# Fitting a minibinder to an ACT domain protein

The site on this target, an ACT domain protein from Planctomycetota, mixes greasy side chains with charged ones and polar backbone. Covering the greasy parts is favorable, but every polar group that loses its water needs a new partner. How can a 65-residue minibinder meet both demands?

Target sequence: MSFKMQRVHLFHAEVEDKPGGTAAKLKKLAEAGAHLEYVYSQRSLTKAGVGDLYVAPLHGNGELAAARAVGLHEVSEPIVMRVEGDDKAGLGGRVTQAWEMAGINLHGLVMSVVGGKFIGYATFDSVADANKAATILAELGTA

Starting binder: SFKGKEYKMVVKIERVGGKYHLIAQFILIDKDGGEYVLFSFEKENASSSNLFSSAEKLLEEFKKQ

The two are predicted to dock like this:
Amino acid sequence: MSFKMQRVHLFHAEVEDKPGGTAAKLKKLAEAGAHLEYVYSQRSLTKAGVGDLYVAPLHGNGELAAARAVGLHEVSEPIVMRVEGDDKAGLGGRVTQAWEMAGINLHGLVMSVVGGKFIGYATFDSVADANKAATILAELGTA
Amino acid sequence: SFKGKEYKMVVKIERVGGKYHLIAQFILIDKDGGEYVLFSFEKENASSSNLFSSAEKLLEEFKKQ
Repeated sequence: MSFKMQRVHLFHAEVEDKPGGTAAKLKKLAEAGAHLEYVYSQRSLTKAGVGDLYVAPLHGNGELAAARAVGLHEVSEPIVMRVEGDDKAGLGGRVTQAWEMAGINLHGLVMSVVGGKFIGYATFDSVADANKAATILAELGTA
Repeated sequence: SFKGKEYKMVVKIERVGGKYHLIAQFILIDKDGGEYVLFSFEKENASSSNLFSSAEKLLEEFKKQ
């Protein structure tokens, strides 16, 4: 049983809060060869007509240049960790239970299971919680 | 895969006001890459692991049919 858990290099831009507000940015990234796994947008709570767009991952100079050209810049928050591994029945329940037993405050988890594999993005309240979660996941992988 | 077809499970868990909210979708993927939601499951619980286990149990029960 094997797992990988890595801190995500997350990219953020402000977008127009209207239909198509993100489309041009995502198109430019795709033209540069980006294969995004995490795309999250939300309406700004403080700026009318503005939304926030978060994307990951971006690899290599071409994709990073395209990102900068459309106003995407790396950010240090929120704390997001990418989790991947082999999917066995009950494994997701075991991972989340181990984190709960350790007192880790999981803020959110989005995960996709296809062909016996999973990839997920877990959001934590702090870097300390994220690092502890990674250690626990590594220990489960050796059991 | 299930019954000779490719399937995907997408799970989202989010903490809201001291409880976790889960949405899980079971999606058929046809040979052309078209995605069709077969069913979805929503539940709240103070425990994220209980929610995840519930979704996994539903998938296993669905596969037996």

All structures and binding effects here are computed, not measured. Each mutant is built on and compared with the reference, the best design so far. Mutations are always in the binder. The first reference is the starting binder, which has no reliably predicted position on the target.

## Val10Leu, Arg15Glu and Phe52His

Do these mutations tend to improve or spoil binding?

Prediction: They tend to spoil it. The first strand gains bulk and has a charge reversed, while a helix ring becomes more polar. Neither design docks convincingly, so contacts cannot explain the decline.

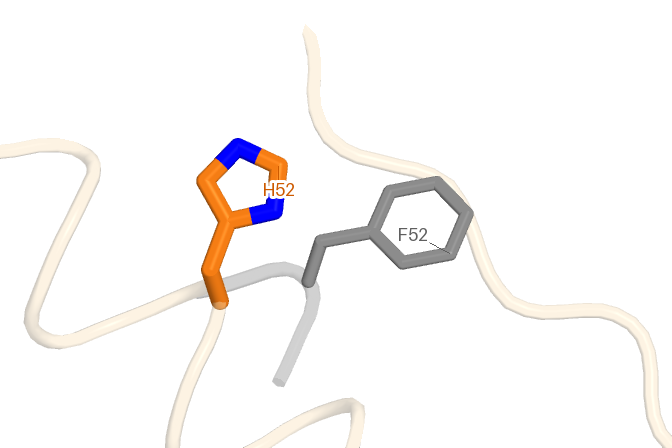
Phe52His, with the old binder laid onto the new pose and no target residue near enough to draw; close-ups show old side chains gray, new ones orange and target residues blue. The close-ups each come from a single predicted structure, whose polar contacts are dashed; the text goes by what most predictions agree on, which may be fewer bonds.

## Tyr20Trp, Phe52Asn and Glu56Asn

Does this mutant hold the target more firmly than the reference does?

Prediction: No, less firmly. The second strand gets a larger ring, and the helix trades a ring and an acid for small amides. The binder's placement remains uncertain, as does the cause.

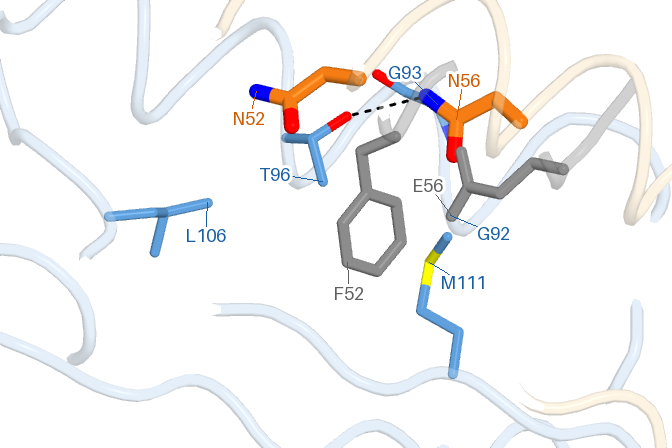
Phe52Asn and Glu56Asn near target Gly92, Thr96 and Met111, with the old binder laid onto the new pose.

## Lys8Gln and Ser53His

Is this mutant predicted to bind more strongly?

Prediction: No, it appears comparable. Removing a first-strand charge and adding an imidazole to the helix yields no dependable pose, and neither mutation is kept.

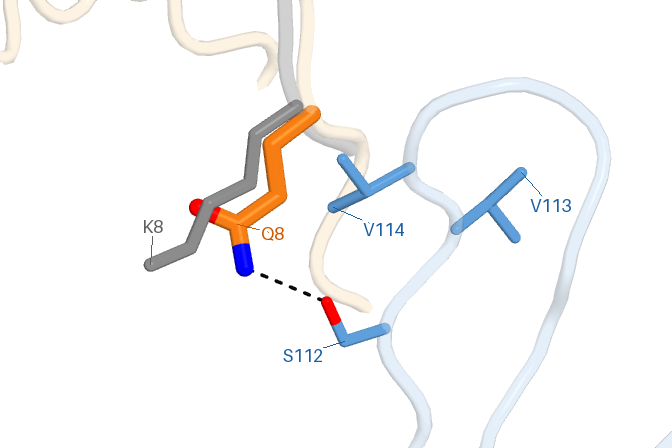
Lys8Gln beside target Ser112, Val113 and Val114.

## Ile13Val, Tyr20Phe and Glu56Asp

What do these mutations do to affinity?

Prediction: They lower it. Each trims a side chain, in the first strand, second strand and helix respectively. Without a trustworthy complex, the loss cannot be traced to any contact.

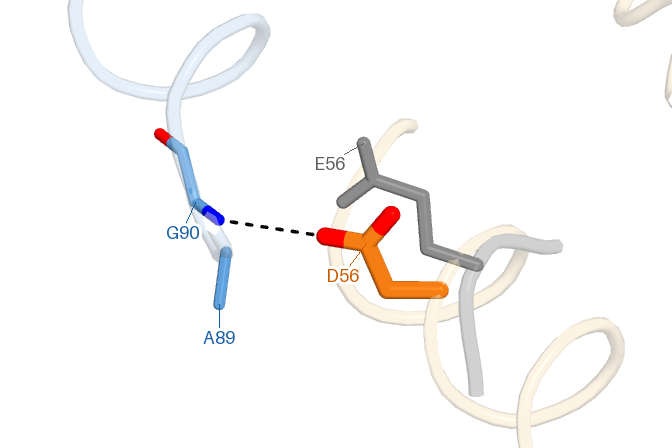
Glu56Asp near target Ala89 and Gly90, with the old binder laid onto the new pose.

## Glu14Pro, Ser47Asp and Phe52Leu

Would you expect these mutations to help the binder engage?

Prediction: No, they should hinder it. A loop gains an acid, the helix loses a ring, and proline removes a backbone NH from the first strand. Proline often disrupts strands, but no settled pose supports that explanation here.

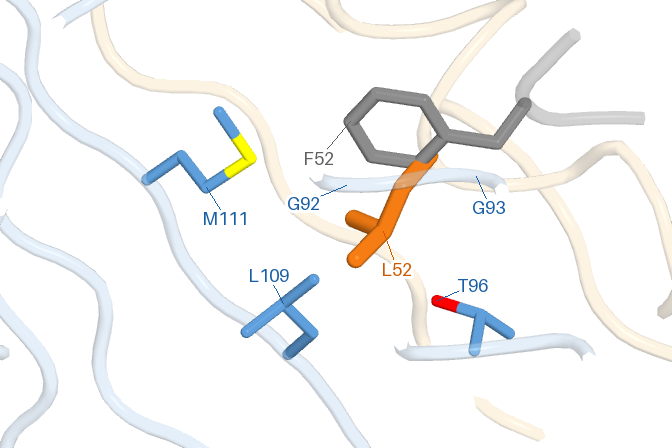
Phe52Leu near target Gly92, Thr96, Leu109 and Met111.

## Arg15Leu and Ser47Arg

In which direction does this pair shift affinity?

Prediction: Downward; affinity likely drops. A positive charge leaves the first strand and another appears in a loop. Docking stays unresolved, leaving the reason open.

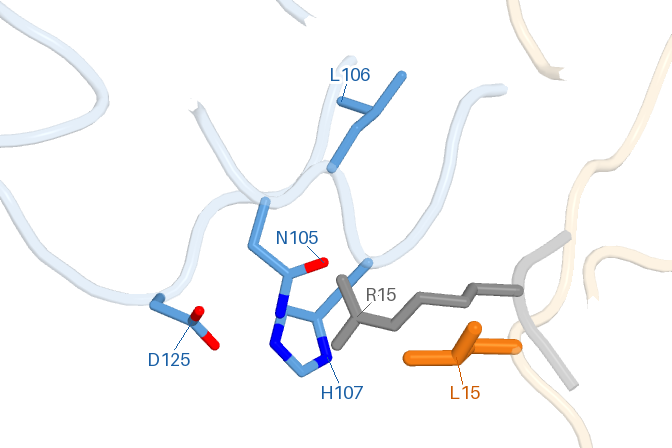
Arg15Leu beside target Asn105, Leu106, His107 and Asp125.

## Glu6Asp and Gln25Lys

Does this pair tend to improve binding or spoil it?

Prediction: It seems to do neither. A shorter loop acid and a new second-strand charge leave the binder without a clear placement. The starting binder remains the reference.

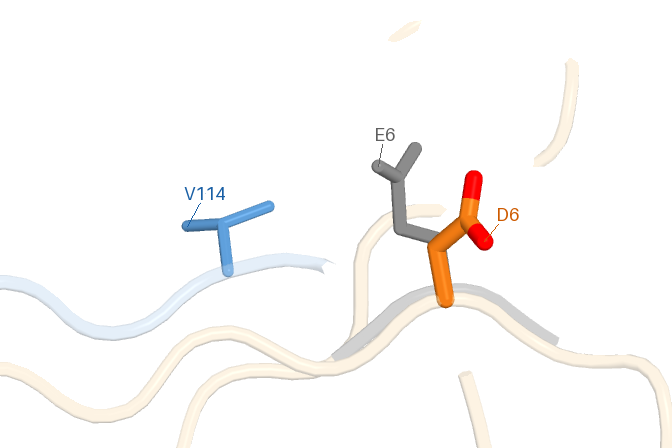
Glu6Asp near target Val114.

## Met9Arg and Val11Ile

Do these mutations leave the target more firmly bound?

Prediction: Yes, far more firmly, and this mutant becomes the reference. A defined pose appears, with the binder's first strand paired against a target strand. Binder Arg9 forms a salt bridge with target Asp87, rests against target Val113 and hydrogen-bonds to it, backbone to backbone. Binder Ile11 makes a similar backbone bond with target Met111.

Arginine supplies a charge that methionine lacks, and isoleucine may steady the strand. Because they arrive together, neither earns sole credit.

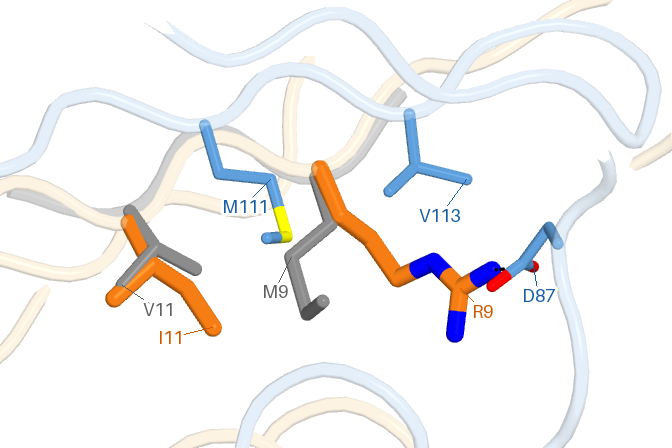
Met9Arg and Val11Ile with target Asp87, Met111 and Val113.

## Tyr7Leu and Ile11Val

Is this mutant predicted to bind more strongly?

Prediction: No, it appears to bind far more weakly. In the reference's first strand, Tyr7 only grazes target Val113 and Val114, while Ile11 pairs with target Met111. The mutant loses its defined pose despite retaining Arg9. Valine can make the same backbone bond, so packing within the binder may matter at either mutated position.

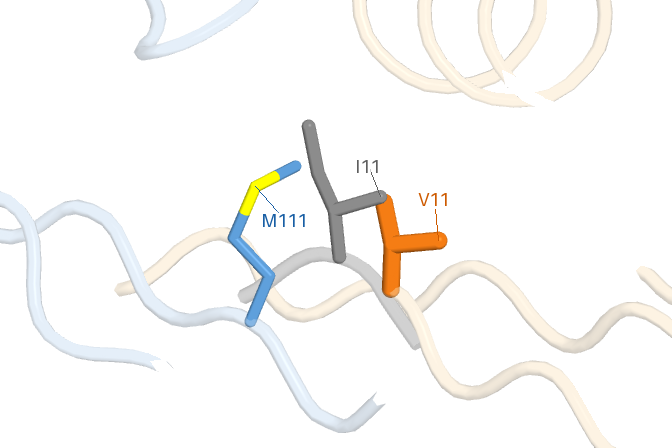
Ile11Val beside target Met111.

## Tyr20Phe and Glu56Asp

What does this pair do to affinity?

Prediction: It lowers it. Binder Tyr20 lies against target Leu106 and hydrogen-bonds to its backbone; phenylalanine, lacking the hydroxyl, only brushes it. From the binder's helix, Glu56 nestles against target Gly90 and Gly92 and hydrogen-bonds to the backbone of target Gly92 and Gly93. These last two lie at the start of a helix, where free NH groups suit a carboxylate. Aspartate, apparently too short, merely skims target Gly90.

Binder Arg15, Ser47 and Ser49 also lose contacts. Either mutation could be responsible.

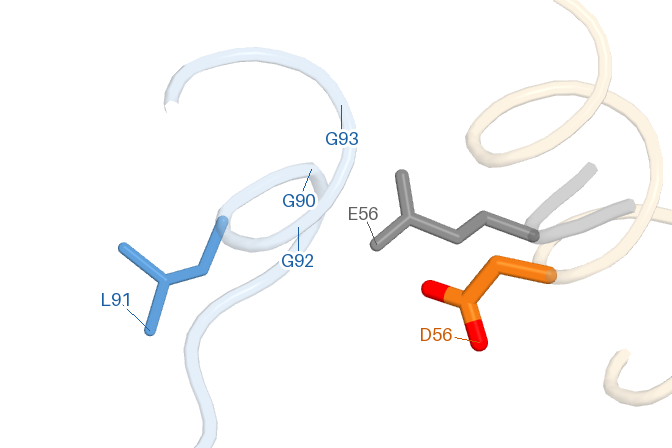
Glu56Asp beside target Gly90, Leu91, Gly92 and Gly93.

## Val10Ala and Glu56Lys

Would you expect these mutations to help engagement?

Prediction: No, they should hinder it severely. First-strand position 10 keeps its faint contact with target Met111 and Ser112, but Lys56 finds no lasting partner, plausibly because a positive charge suits the start of a helix poorly. Binder Glu6, Lys8 and Lys12 gain packing, while binder Arg15 and Tyr20 lose contacts, suggesting a shifted fit.

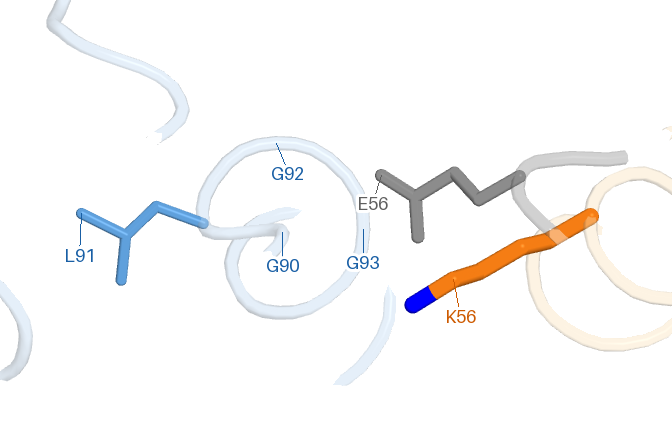
Glu56Lys beside target Gly90, Leu91, Gly92 and Gly93.

## Lys12Gly and Tyr20Glu

In which direction do these mutations move affinity?

Prediction: Downward, and steeply. In the reference, binder Lys12 leans on target Val110 and binder Tyr20 holds target Leu106; the mutant has no credible placement. Glycine may loosen the first strand, and glutamate is probably a poor substitute for a hydroxyl-bearing ring.

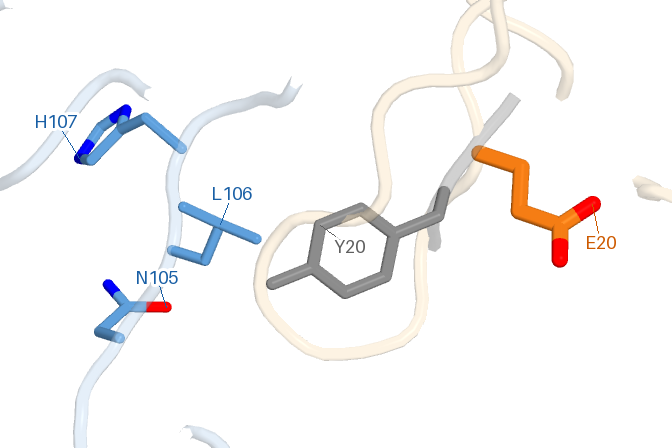
Tyr20Glu near target Asn105, Leu106 and His107.

## Lys8Glu, Arg9Gly and Tyr20Thr

Does this combination tend to improve or spoil binding?

Prediction: It tends to spoil it badly. The mutations replace strand side chains that meet target Val114, Asp87 and Leu106 respectively, and no reliable pose survives. Losing the salt bridge probably contributes, though its share cannot be separated.

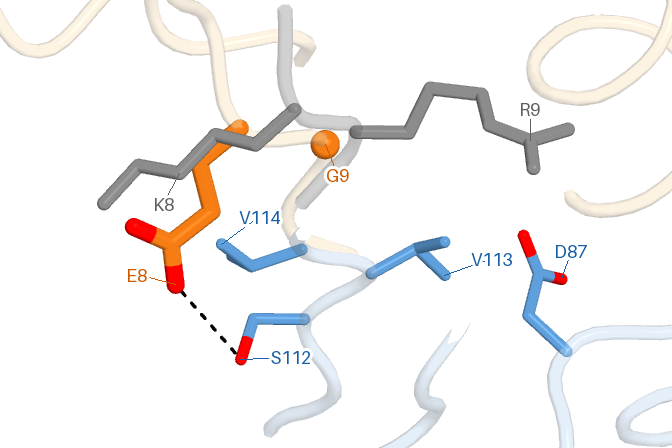
Arg9Gly and Lys8Glu with target Asp87, Ser112, Val113 and Val114.

## Gln25Asn, Ser48Ala and Phe52Met

Does this mutant hold the target more firmly than the reference does?

Prediction: Yes, far more firmly, and it becomes the reference. Second-strand position 25 makes no lasting target contact before or after, and helix position 48 still only grazes target Thr96, Glu100 and Leu106. The visible difference is further along the binder's helix: Phe52 covers target Gly92, Thr96, Leu109 and Met111, whereas Met52 settles against target Gly92, Gly93 and Met111.

Flexible methionine may fit the glycine surface better than a rigid ring, and alanine may stabilize the binder's helix. No mutant isolates either effect.

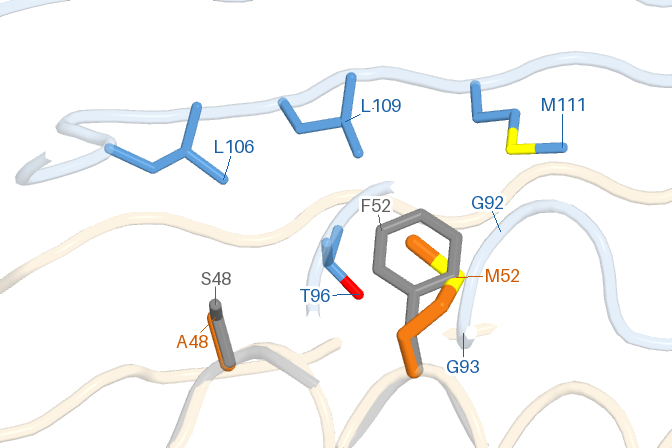
Phe52Met and Ser48Ala with target Gly92, Gly93, Thr96, Leu106, Leu109 and Met111.

## Ile13Leu, Ser40Gln and Ala46Lys

Is this mutant predicted to bind more strongly?

Prediction: No, it appears to bind more weakly. Binder Leu13 keeps the backbone bond with target Leu109 and adds packing there, while positions 40 (third strand) and 46 (loop) still lack steady target partners. Binder Ala48 and Ser49 gain hydrogen bonds to target Glu100, but binder Val10, Lys12 and Met52 lose packing, which may outweigh the gains.

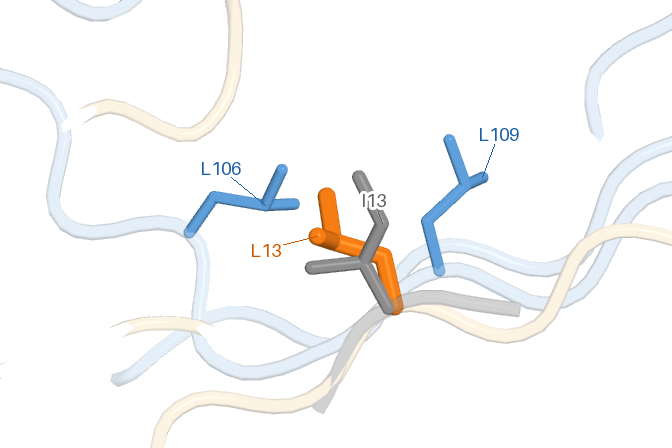
Ile13Leu beside target Leu106 and Leu109.

## Ile11Phe, Ser47Tyr and Met52Ser

What do these mutations do to affinity?

Prediction: They lower it greatly. Large rings replace binder Ile11, which pairs with target Met111, and binder Ser47, which hydrogen-bonds to target Glu100. Serine at 52 lacks methionine's nonpolar reach. Crowding, lost packing or both could explain why the pose becomes uncertain.

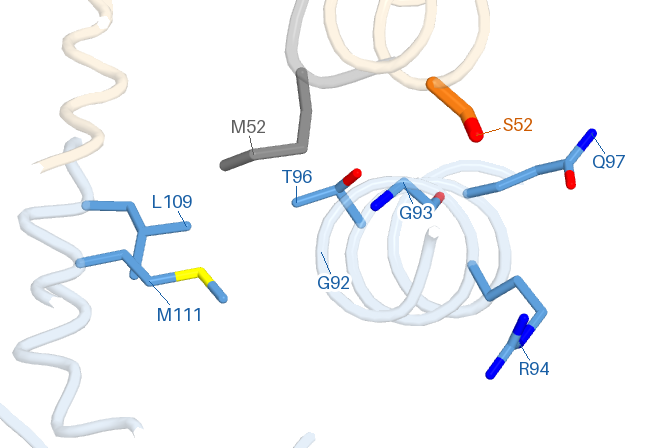
Met52Ser near target Gly92, Gly93 and Met111, with the mutant laid onto the reference pose.

## Ala46Leu and Glu56His

Would you expect this pair to help the binder engage?

Prediction: No, it should hinder engagement severely. The mutant no longer docks convincingly. Binder Ala46 has no steady target contact to lose, so suspicion falls on removing the Glu56 carboxylate from target Gly92 and Gly93, although leucine could also disturb the binder's loop.

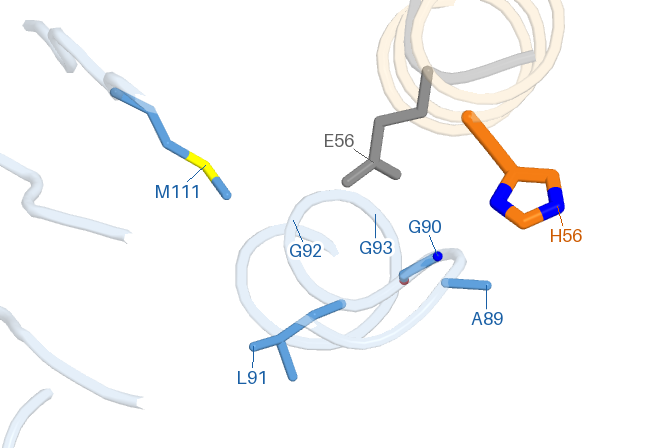
Glu56His near target Gly90, Gly92 and Gly93, with the mutant laid onto the reference pose.

## Arg9Met, Ile13Leu and Glu56Met

In which direction does this combination shift affinity?

Prediction: Downward; affinity likely drops sharply. Binder Met9 keeps the contacts with target Val113 but forfeits the salt bridge to target Asp87. Binder Met56 touches target Gly92 and Met111 without glutamate's hydrogen bonds. Binder Leu13 adds packing against target Leu109, and other packing is both gained and lost. Greasy contact seems unable to replace the polar pairings.

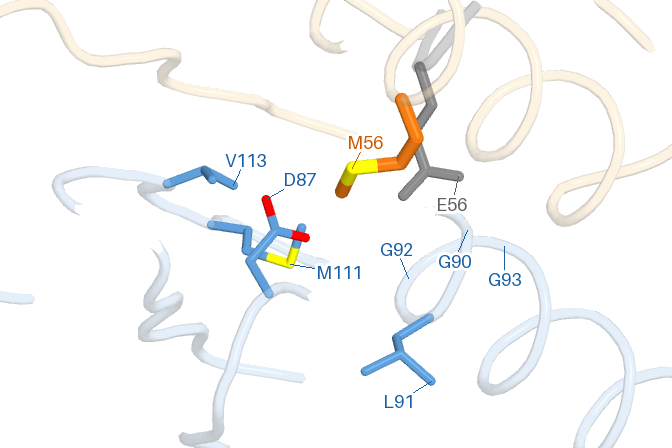
Glu56Met with target Asp87, Gly90, Gly92, Gly93 and Met111.

## What this target wants from a binder

The best design carries Met9Arg, Val11Ile, Gln25Asn, Ser48Ala and Phe52Met. It is predicted to bind far better than the start, with a confidently modelled interface.

Final binder: SFKGKEYKRVIKIERVGGKYHLIANFILIDKDGGEYVLFSFEKENASASNLMSSAEKLLEEFKKQ

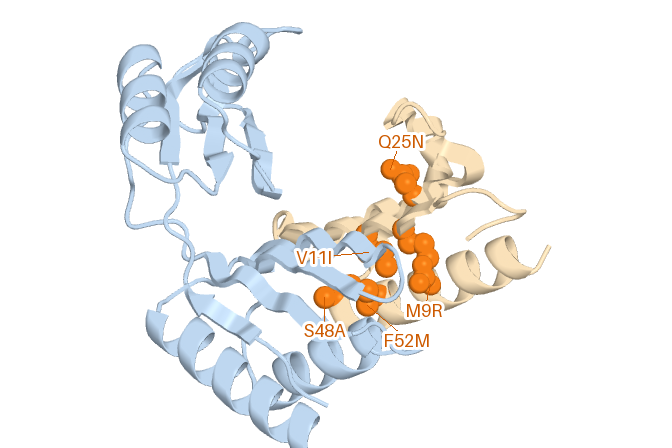
The final complex, with the target pale blue, the binder pale orange and side chains that differ from the start as orange spheres.

The predictions favor a binder strand whose backbone at positions 9, 11, 13 and 15 pairs with target Val113, Met111, Leu109 and His107. Binder Arg9 and Arg15 bracket this stretch with salt bridges to target Asp87 and Asp125. Between them, isoleucine appears suitable at 11 and 13, while binder Lys8, Val10 and Lys12 lie against target Val114, Ser112 and Val110. Binder Tyr20 offers target Leu106 both a ring and a hydroxyl.

Against the target's helix, the predictions favor glutamate at binder position 56, long enough to reach the backbone of target Gly92 and Gly93. Methionine at binder position 52, accompanied by Ala48 and Asn25, suits the neighboring surface, and the binder's small Ser47 and Ser49 hydrogen-bond to target Glu100.

The predictions disfavor mutants that shorten, neutralize or reverse the acid at binder position 56, replace Arg9, Ile11 or Tyr20, or put glycine in the pairing strand. Since every mutant combines mutations, these preferences remain inferences.